# Side-chain swaps in an antibody Fv against an archaeal TIGR04076 family protein

The surface this antibody covers on its target, an archaeal TIGR04076 family protein, is made mostly of loops. A stretch rich in glycine and alanine leaves its backbone exposed, with charged side chains and prolines around it.

Target sequence: MEILLKNVYVGIFINHVFYQDAVIEMIDMHEVKITVLKRFHPSDVFEKSPATPVEPMGACGAFADGQEFISKGGVMPKEFPCTTAWITLYPNVRVLSFGGDIPWFKEKRVSITCCPDGLRPVIFKVERI

Starting Fv: VH: QVQLQESGPGLVKPSETLSLTCTVSGFSVSLYHWHWVRQAPGKGLEWLGVIFENGATNYNTPFTSRLTISVDTSKNQFSLKLSSVTAADTAVYYCARQSNSALDHWGQGTLVTVSS VL: EIVLTQSPDFQSVTPKEKVTITCRASQSVSKDLHWYQQKPDQSPKLLIKHASTLQSGIPSRFSGSGSGTDFTLTINSLEAEDAATYYCQQVAAFPYTFGQGTKLEIK

Computed backbone of the complex, before any changes:
């Protein structure tokens, strides 16, 4: 399949940038670094919690500030401690791993996002490396 | 009530593997994060590692090559294996439940002595 | 690794007195600090979570304060049953670490 794609592109005016991008997208996905930027405490988000937890909450206990993870091939890292957070990261990881950029940031290769916890969100930086 | 009970051999020979099990009652092992902490005789508490509810682990740096924490959901248990033990691994070993980052329930502890 | 340094290492205290134990972190841990009590031959017991939140079932004479690098555990009127070793723990960064402990004895 890879050889067939090369032969098709050789027959067209393909500049080396387009040809390289096609090979990169078909063979190598970019690695993506995920960094824990900040873990909010519920009191940082609300003066009065809009719902009462069964026990008093602090910041998320699955992550630590500054913790880093590497996603290879768009896959959740083995050591990533929260599958629910991964679900919200995955669209960003997928776009970045295929060489795309997030269009509302001036910076290339980055996204700032969060886990789905509305009371004490964890903020992540997601970077194509 | 959540109750934790450590079990396993109290005596382990040098170079062998220390193996402990924590039996959890009163709550599902699948809903929380679970820790192992040890305390050498006359010393303070030393954090060994955690297993998260999704099965991912984080180990204290000196133990990354020797420590394995695992969960058996069918028995509602989690376990510790520490390979290549020496006399320095003699300690009381505690299992503990993490709730909202704090260790809110602890087992009674089990002394493991590493001796020939 | 974040080092937690407790002060004092040891204190002999008269009942009914106020006791203050400090914990200093080598870098900011925000409010991600917990306090545990360990009586002789017993497991640790959670006292204070998130720097200042009293755990359910813990007497109101215990309180905690602080944020960032400097934290305090206070026992406002010491009881004989409070003779124990007290540990702080940070959970802001892996590896999680404990302070070296503060042993309280009754005079």
């Amino acid at each position: 399949m890879e050889i067939l794609l090369k032969n098709v592109y050789v027959g067209i005016f393909i500049n080396h940038v387009f040809y390289q991008d096609a090979v990169i997208e078909m063979i190598d996905m970019h690695e993506v670094k995920i960094t824990v930027l900040k873990r909010f405490h519920p009191s940082d988000v609300f003066e009065k919690s809009p719902a009462t937890p069964v026990e008093p909450m602090g910041a998320c206990g699955a992550f630590a500030d500054g913790q880093e993870f590497i996603s290879k091939g768009g896959v959740m890292p083995k050591e990533f401690p929260c599958t629910t957070a991964w679900i919200t990261l995955y669209p960003n990881v997928r776009v970045l791993s295929f060489g795309g950029d997030i269009p509302w940031f001036k910076e290339k290769r980055v996204s700032i996002t969060c886990c789905p916890d509305g009371l004490r969100p964890v903020i992540f930086k997601v970077e194509r490396i | 009530q959540v109750q934790l009970q450590e079990s396993g051999p109290g005596l382990v020979k040098p170079s062998e593997t220390l193996s402990l099990t924590c039996t959890v009652s009163g709550f599902s092992v699948s809903l929380y994060h679970w820790h192992w902490v040890r305390q050498a005789p006359g010393k303070g508490l030393e954090w060994l590692g955690v297993i998260f509810e999704n099965g991912a682990t984080n180990y204290n740096t000196p133990f990354t090559s020797r420590l394995t924490i695992s969960v058996d959901t069918s028995k509602n248990q989690f376990s510790l294996k520490l390979s290549s033990v020496t006399a320095a691994d003699t300690a009381v070993y505690y299992c503990a439940r993490q709730s909202n980052s704090a260790l809110d329930h602890w087992g009674q502890g089990t002394l493991v002595t590493v001796s020939s | 690794e974040i080092v937690l340094t407790q002060s004092p290492d040891f204190q002999s205290v008269t009942p009914k007195e106020k006791v203050t134990i400090t914990c200093r972190a080598s870098q900011s841990v925000s409010k991600d600090l917990h306090w545990y009590q360990q009586k002789p031959d017993q497991s640790p017991k959670l006292l204070i979570k998130h720097a200042s939140t009293l755990q359910s079932g813990i007497p109101s004479r215990f309180s905690g304060s602080g944020s960032g690098t400097d934290f305090t555990l206070t026992i406002n009127s010491l009881e004989a049953e409070d003779a124990a070793t007290y540990y702080c723990q940070q959970v802001a960064a892996f590896p999680y670490t404990f302070g070296q402990g503060t042993k309280l004895e009754i005079k």

All structures and outcomes here come from computer prediction, and none is measured in an assay. Residues are numbered sequentially along each chain, not by an antibody scheme. The starting Fv is the first running best.

## Trial 1: heavy-chain Q98M/N100M and light-chain V91W

In CDR-H3, heavy-chain Gln98 hydrogen-bonds to the backbone of target Gly61. Heavy-chain Asn100 bonds to the target's Pro56 backbone and Arg120 while resting against Met57. Light-chain Val91 only grazes target Arg39.

Predicted affinity is lower, and the swaps are dropped. The tryptophan lies against target Arg39, Ala59 and Gly61, and heavy-chain Ser101 gains backbone bonds. However, neither methionine keeps the old hydrogen bonds, and heavy-chain Ser99 loses its bond to target Glu55. These losses may outweigh the gains.

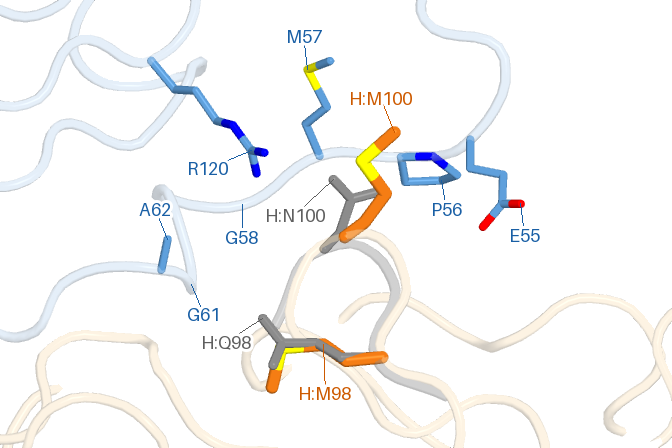
Heavy-chain N100M and Q98M near target Met57, Gly61 and Arg120, with old side chains gray, new ones orange and target residues blue. Throughout, dashed lines are the polar contacts of just the one model drawn; the text follows the consensus of the predictions, so the two can differ.

## Trial 2: heavy-chain N54Q/S99E and light-chain D32S

Heavy-chain Asn54, in CDR-H2, hydrogen-bonds to target Thr83 and the backbone of Phe80 and Pro81. Heavy-chain Ser99 bonds to target Glu55. Light-chain Asp32, in CDR-L1, forms a salt bridge with target Arg39 and bonds to His41, though it sits near the like-charged Asp65.

The combination is predicted to be severely damaging and is discarded. No reliable binding pose emerges. Removing a salt bridge, placing an acid beside target Glu55 and lengthening a well-placed amide are all plausible causes.

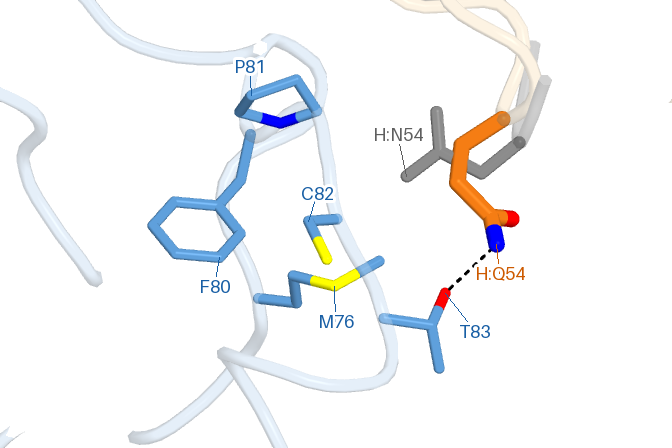
Heavy-chain N54Q beside target Phe80, Pro81 and Thr83.

## Trial 3: heavy-chain N100D

This swap puts a similarly shaped acid in place of the amide that contacts target Pro56, Met57 and Arg120.

Predicted binding is essentially unchanged, so asparagine stays. The aspartate forms a salt bridge with target Arg120, still meets Met57, and bonds to the backbone at Gly58 instead of Pro56. The cost of stripping water from a charge may cancel the benefit of pairing it.

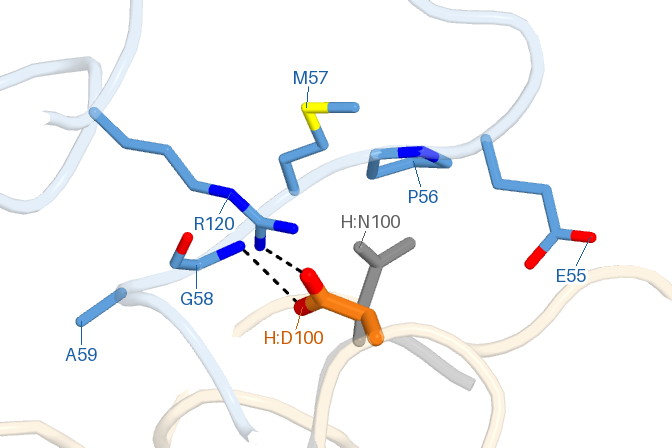
Heavy-chain N100D with target Met57, Gly58 and Arg120.

## Trial 4: heavy-chain A56I/S99H and light-chain K31S

Heavy-chain Ala56 sits against target Glu79, and heavy-chain Ser99 bonds to target Glu55. Light-chain Lys31 brushes target His41 and Ser43.

Predicted affinity is far lower, leaving the running best as it is. The variant cannot be placed on the target with confidence. A branched isoleucine might crowd a spot that suits alanine, but either of the other swaps could contribute.

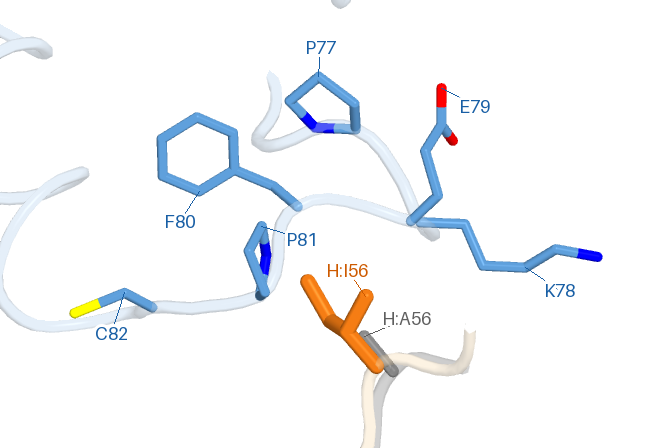
Heavy-chain A56I, laid onto the earlier design's pose, near target Lys78, Glu79 and Phe80.

## Trial 5: heavy-chain S99R

The small CDR-H3 serine that bonds to target Glu55 becomes a long, positive arginine.

The swap is predicted to be tolerated, with no clear gain, and is not kept. Arginine lies along target Glu55 and forms a salt bridge with it. Immobilizing such a flexible side chain may cost about as much as the pairing returns.

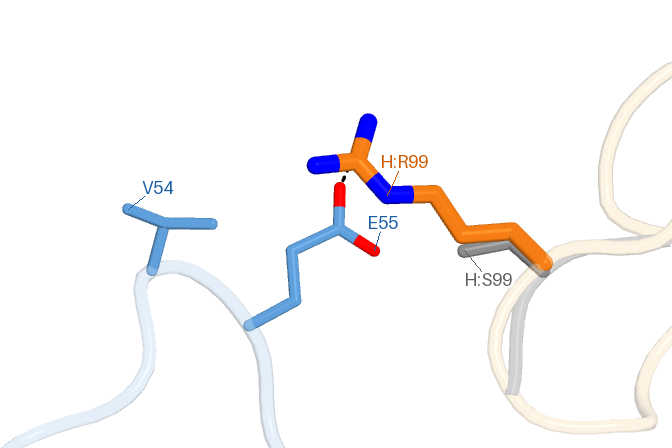
Heavy-chain S99R next to target Val54 and Glu55.

## Trial 6: heavy-chain Q98L

Leucine replaces the glutamine whose amide bonds to the backbone of target Gly61.

This is computed to be unfavorable, and glutamine remains. Leucine touches target Gly61, but its side chain cannot hydrogen-bond. The bonds from heavy-chain Ser99 to target Glu55 and from heavy-chain Asn100 to target Arg120 also disappear, although others form elsewhere. Consistent with trial 1, the glutamine may help position the whole CDR-H3 loop.

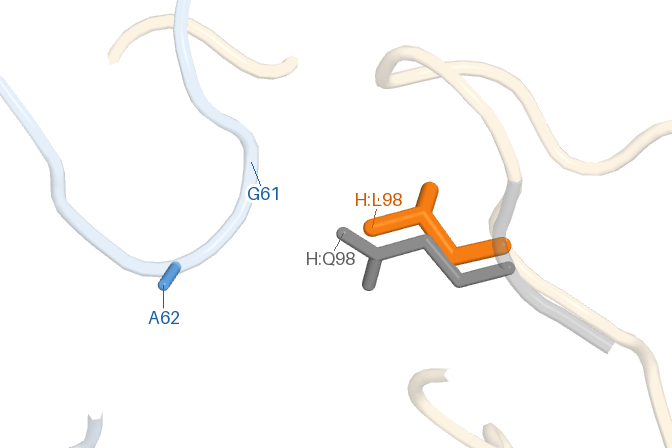
Heavy-chain Q98L with target Gly61 and Ala62.

## Trial 7: light-chain A93R

In CDR-L3, light-chain Ala93 makes only glancing contact with target Ala64. Arginine adds reach and positive charge.

Predicted binding is improved, and this variant becomes the running best. The arginine rests on target Asp65 and hydrogen-bonds to its backbone. That added contact apparently outweighs the loss of a bond from light-chain Tyr96 to target Gly61. Positive charge may also suit this acidic spot, though no salt bridge appears.

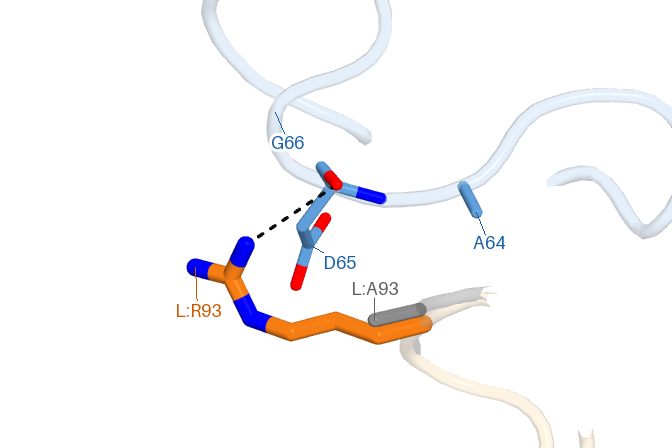
Light-chain A93R beside target Ala64, Asp65 and Gly66.

## Trial 8: light-chain K31S

This swap, part of trial 4, now comes alone. It shortens the CDR-L1 lysine that skims target His41 and Ser43.

Predicted affinity is lower, so lysine is retained. Serine keeps just a faint contact with target His41. Such a small change in contacts does not explain the result.

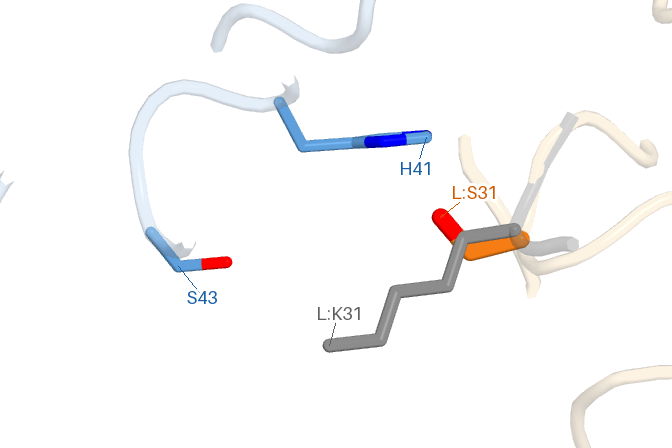
Light-chain K31S near target His41 and Ser43.

## Trial 9: light-chain H50Y/F94H

Light-chain His50, in CDR-L2, lies against target Met57 and Gly58 and bonds to the Gly58 backbone. Light-chain Phe94, in CDR-L3, covers target Ala64 and Gln67.

The pair is predicted to be advantageous and joins the running best. Tyrosine extends the packing to target His41 and bonds to the Ala59 backbone, while histidine stays on target Ala64 and hydrogen-bonds to Gln67. Light-chain Lys49 gains a salt bridge with target Glu55, and light-chain Tyr96 regains its bond. Rings that both pack and hydrogen-bond probably suit this polar surface, but neither swap can be credited alone.

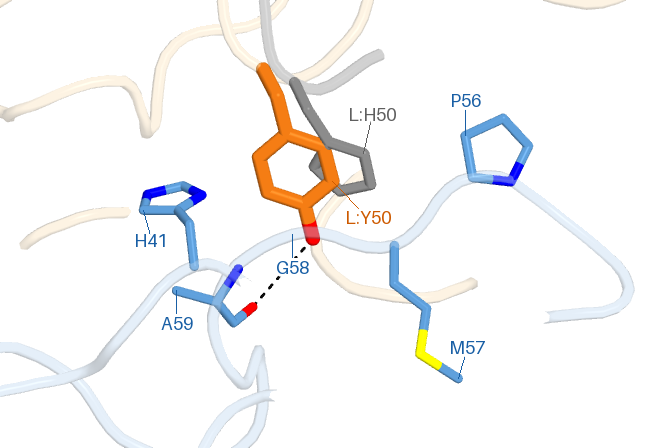
Light-chain H50Y among target His41, Met57, Gly58 and Ala59.

## Trial 10: heavy-chain N100I and light-chain Y50K

Both positions touch target Met57. Heavy-chain Asn100 also bonds to target Pro56 and Arg120, while light-chain Tyr50 reaches target His41, Gly58 and Ala59.

Predicted binding is sharply reduced, and neither swap survives. The modelled pose is too uncertain to show contacts. Isoleucine cannot supply the amide's hydrogen bonds and lysine lacks the ring's flat face, so the binder may lose two holds on the same loop.

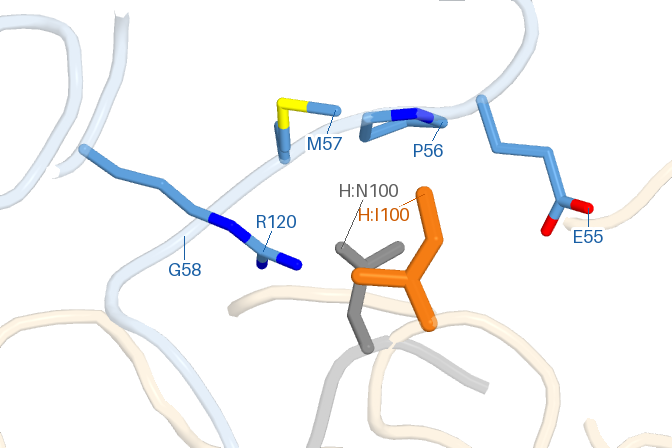
Heavy-chain N100I with target Pro56, Met57 and Arg120.

## Trial 11: light-chain Y50H/R93A

Two positions return to their starting residues. This removes the tyrosine spanning target His41, Met57, Gly58 and Ala59, along with the arginine on target Asp65.

The reversal is computed to be unfavorable, so the running best stands. Histidine still contacts target Met57 and Gly58 but misses His41, and alanine gives up the bond to target Asp65. This agrees with trial 7 without showing how much the tyrosine itself contributes.

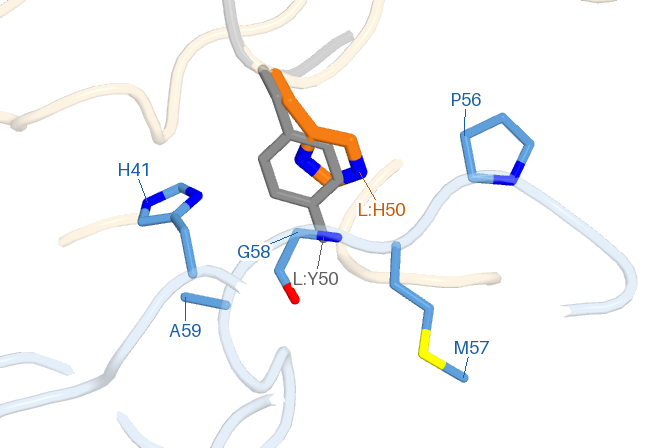
Light-chain Y50H near target His41, Pro56, Met57 and Gly58.

## Trial 12: light-chain Y50H/A92L

The same tyrosine again becomes histidine. Alongside it, leucine replaces light-chain Ala92, whose backbone hydrogen-bonds to the backbone of target Asp65.

Predicted affinity is much lower, and both swaps are rejected. Leucine preserves the backbone bond and presses against target Asp65, but histidine now only packs against target Gly58. A bulky nonpolar group beside an acid may shift the light chain and weaken its hold on the loop, although the leucine's effect is not isolated.

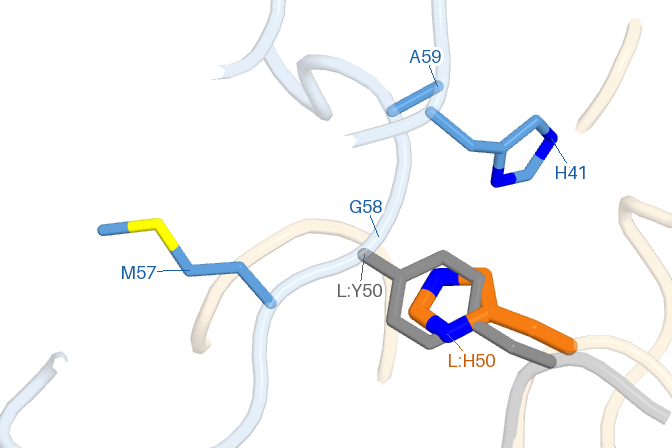
Light-chain Y50H with target His41, Met57, Gly58 and Ala59.

## Trial 13: heavy-chain S99R

The swap from trial 5 returns in a design where heavy-chain Ser99 hardly reaches target Glu55.

Again, predicted binding is about the same, and serine stays. Arginine makes the same packing contact and salt bridge as before. Seeing this in two backgrounds suggests that the charge pair offers little net benefit.

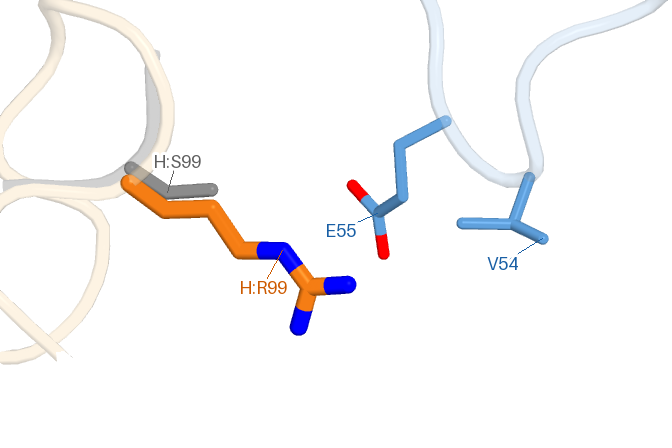
Heavy-chain S99R alongside target Val54 and Glu55.

## Trial 14: heavy-chain L31S/N100D and light-chain V91Y

Heavy-chain Leu31, in CDR-H1, has no consistent contact with the target. Heavy-chain Asn100 engages target Pro56, Met57 and Arg120, and light-chain Val91 lightly touches target Arg39.

Predicted affinity is higher, and all three swaps enter the running best. Tyrosine bonds to the backbone of target Ala59 and lies on Gly61. Aspartate pairs with target Arg120 and bonds to the Gly58 backbone, while the new serine makes no lasting contact. Heavy-chain Ser101 gains bonds to the backbone of target Ala59 and Gly61, and light-chain Lys49 loses its salt bridge.

Because N100D alone is neutral in trial 3, the tyrosine is a plausible contributor. The background has changed, however, and the swaps may act together.

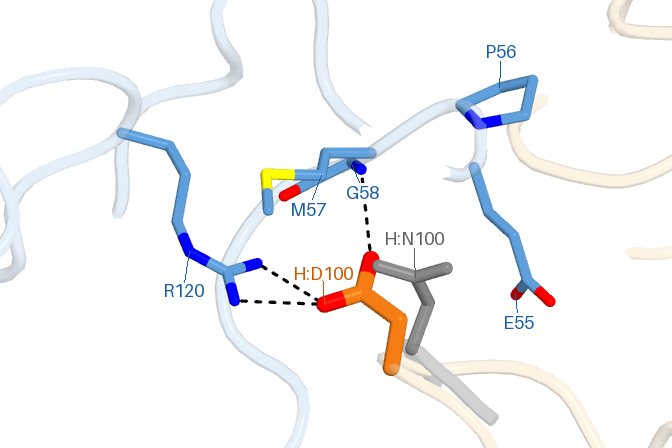
Heavy-chain N100D beside target Pro56, Met57, Gly58 and Arg120.

## The final design

The overall best is the design from trial 14, carrying heavy-chain L31S/N100D and light-chain H50Y/V91Y/A93R/F94H. Its predicted affinity is far higher than that of the starting Fv.

Final sequence: VH: QVQLQESGPGLVKPSETLSLTCTVSGFSVSSYHWHWVRQAPGKGLEWLGVIFENGATNYNTPFTSRLTISVDTSKNQFSLKLSSVTAADTAVYYCARQSDSALDHWGQGTLVTVSS VL: EIVLTQSPDFQSVTPKEKVTITCRASQSVSKDLHWYQQKPDQSPKLLIKYASTLQSGIPSRFSGSGSGTDFTLTINSLEAEDAATYYCQQYARHPYTFGQGTKLEIK

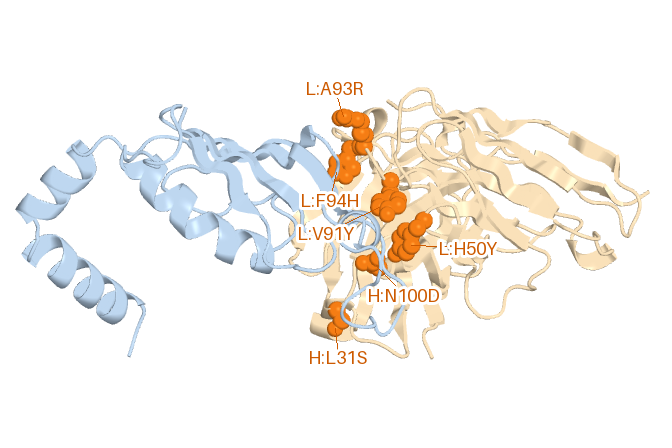
The whole final complex, with the target pale blue, the binder pale orange and side chains that differ from the start as orange spheres.

## What this target wants from a binder

The predictions favor side chains that hydrogen-bond to the exposed target backbone from Gly58 to Gly61. Heavy-chain Gln98, Ser101 and Asp100 do this with polar groups, and asparagine does about as well at position 100 when compared directly. Light-chain Tyr50, Tyr91 and Tyr96 bond to the same stretch, with the first two adding ring packing.

Around that loop, the favored design has light-chain Asp32 paired with target Arg39, light-chain Arg93 on target Asp65, and light-chain His94 on target Ala64. Lysine is preferred to serine at light-chain position 31. Heavy-chain Phe52 and Asn54 cover target Pro81.

The predictions argue against nonpolar replacements at heavy-chain position 98 and give no reward for arginine at heavy-chain position 99. Nonpolar residues at heavy-chain position 100, extra bulk at heavy-chain Ala56 or light-chain Ala92, and loss of light-chain Asp32 or the ring at light-chain position 50 also look risky, though that evidence comes only from combined swaps.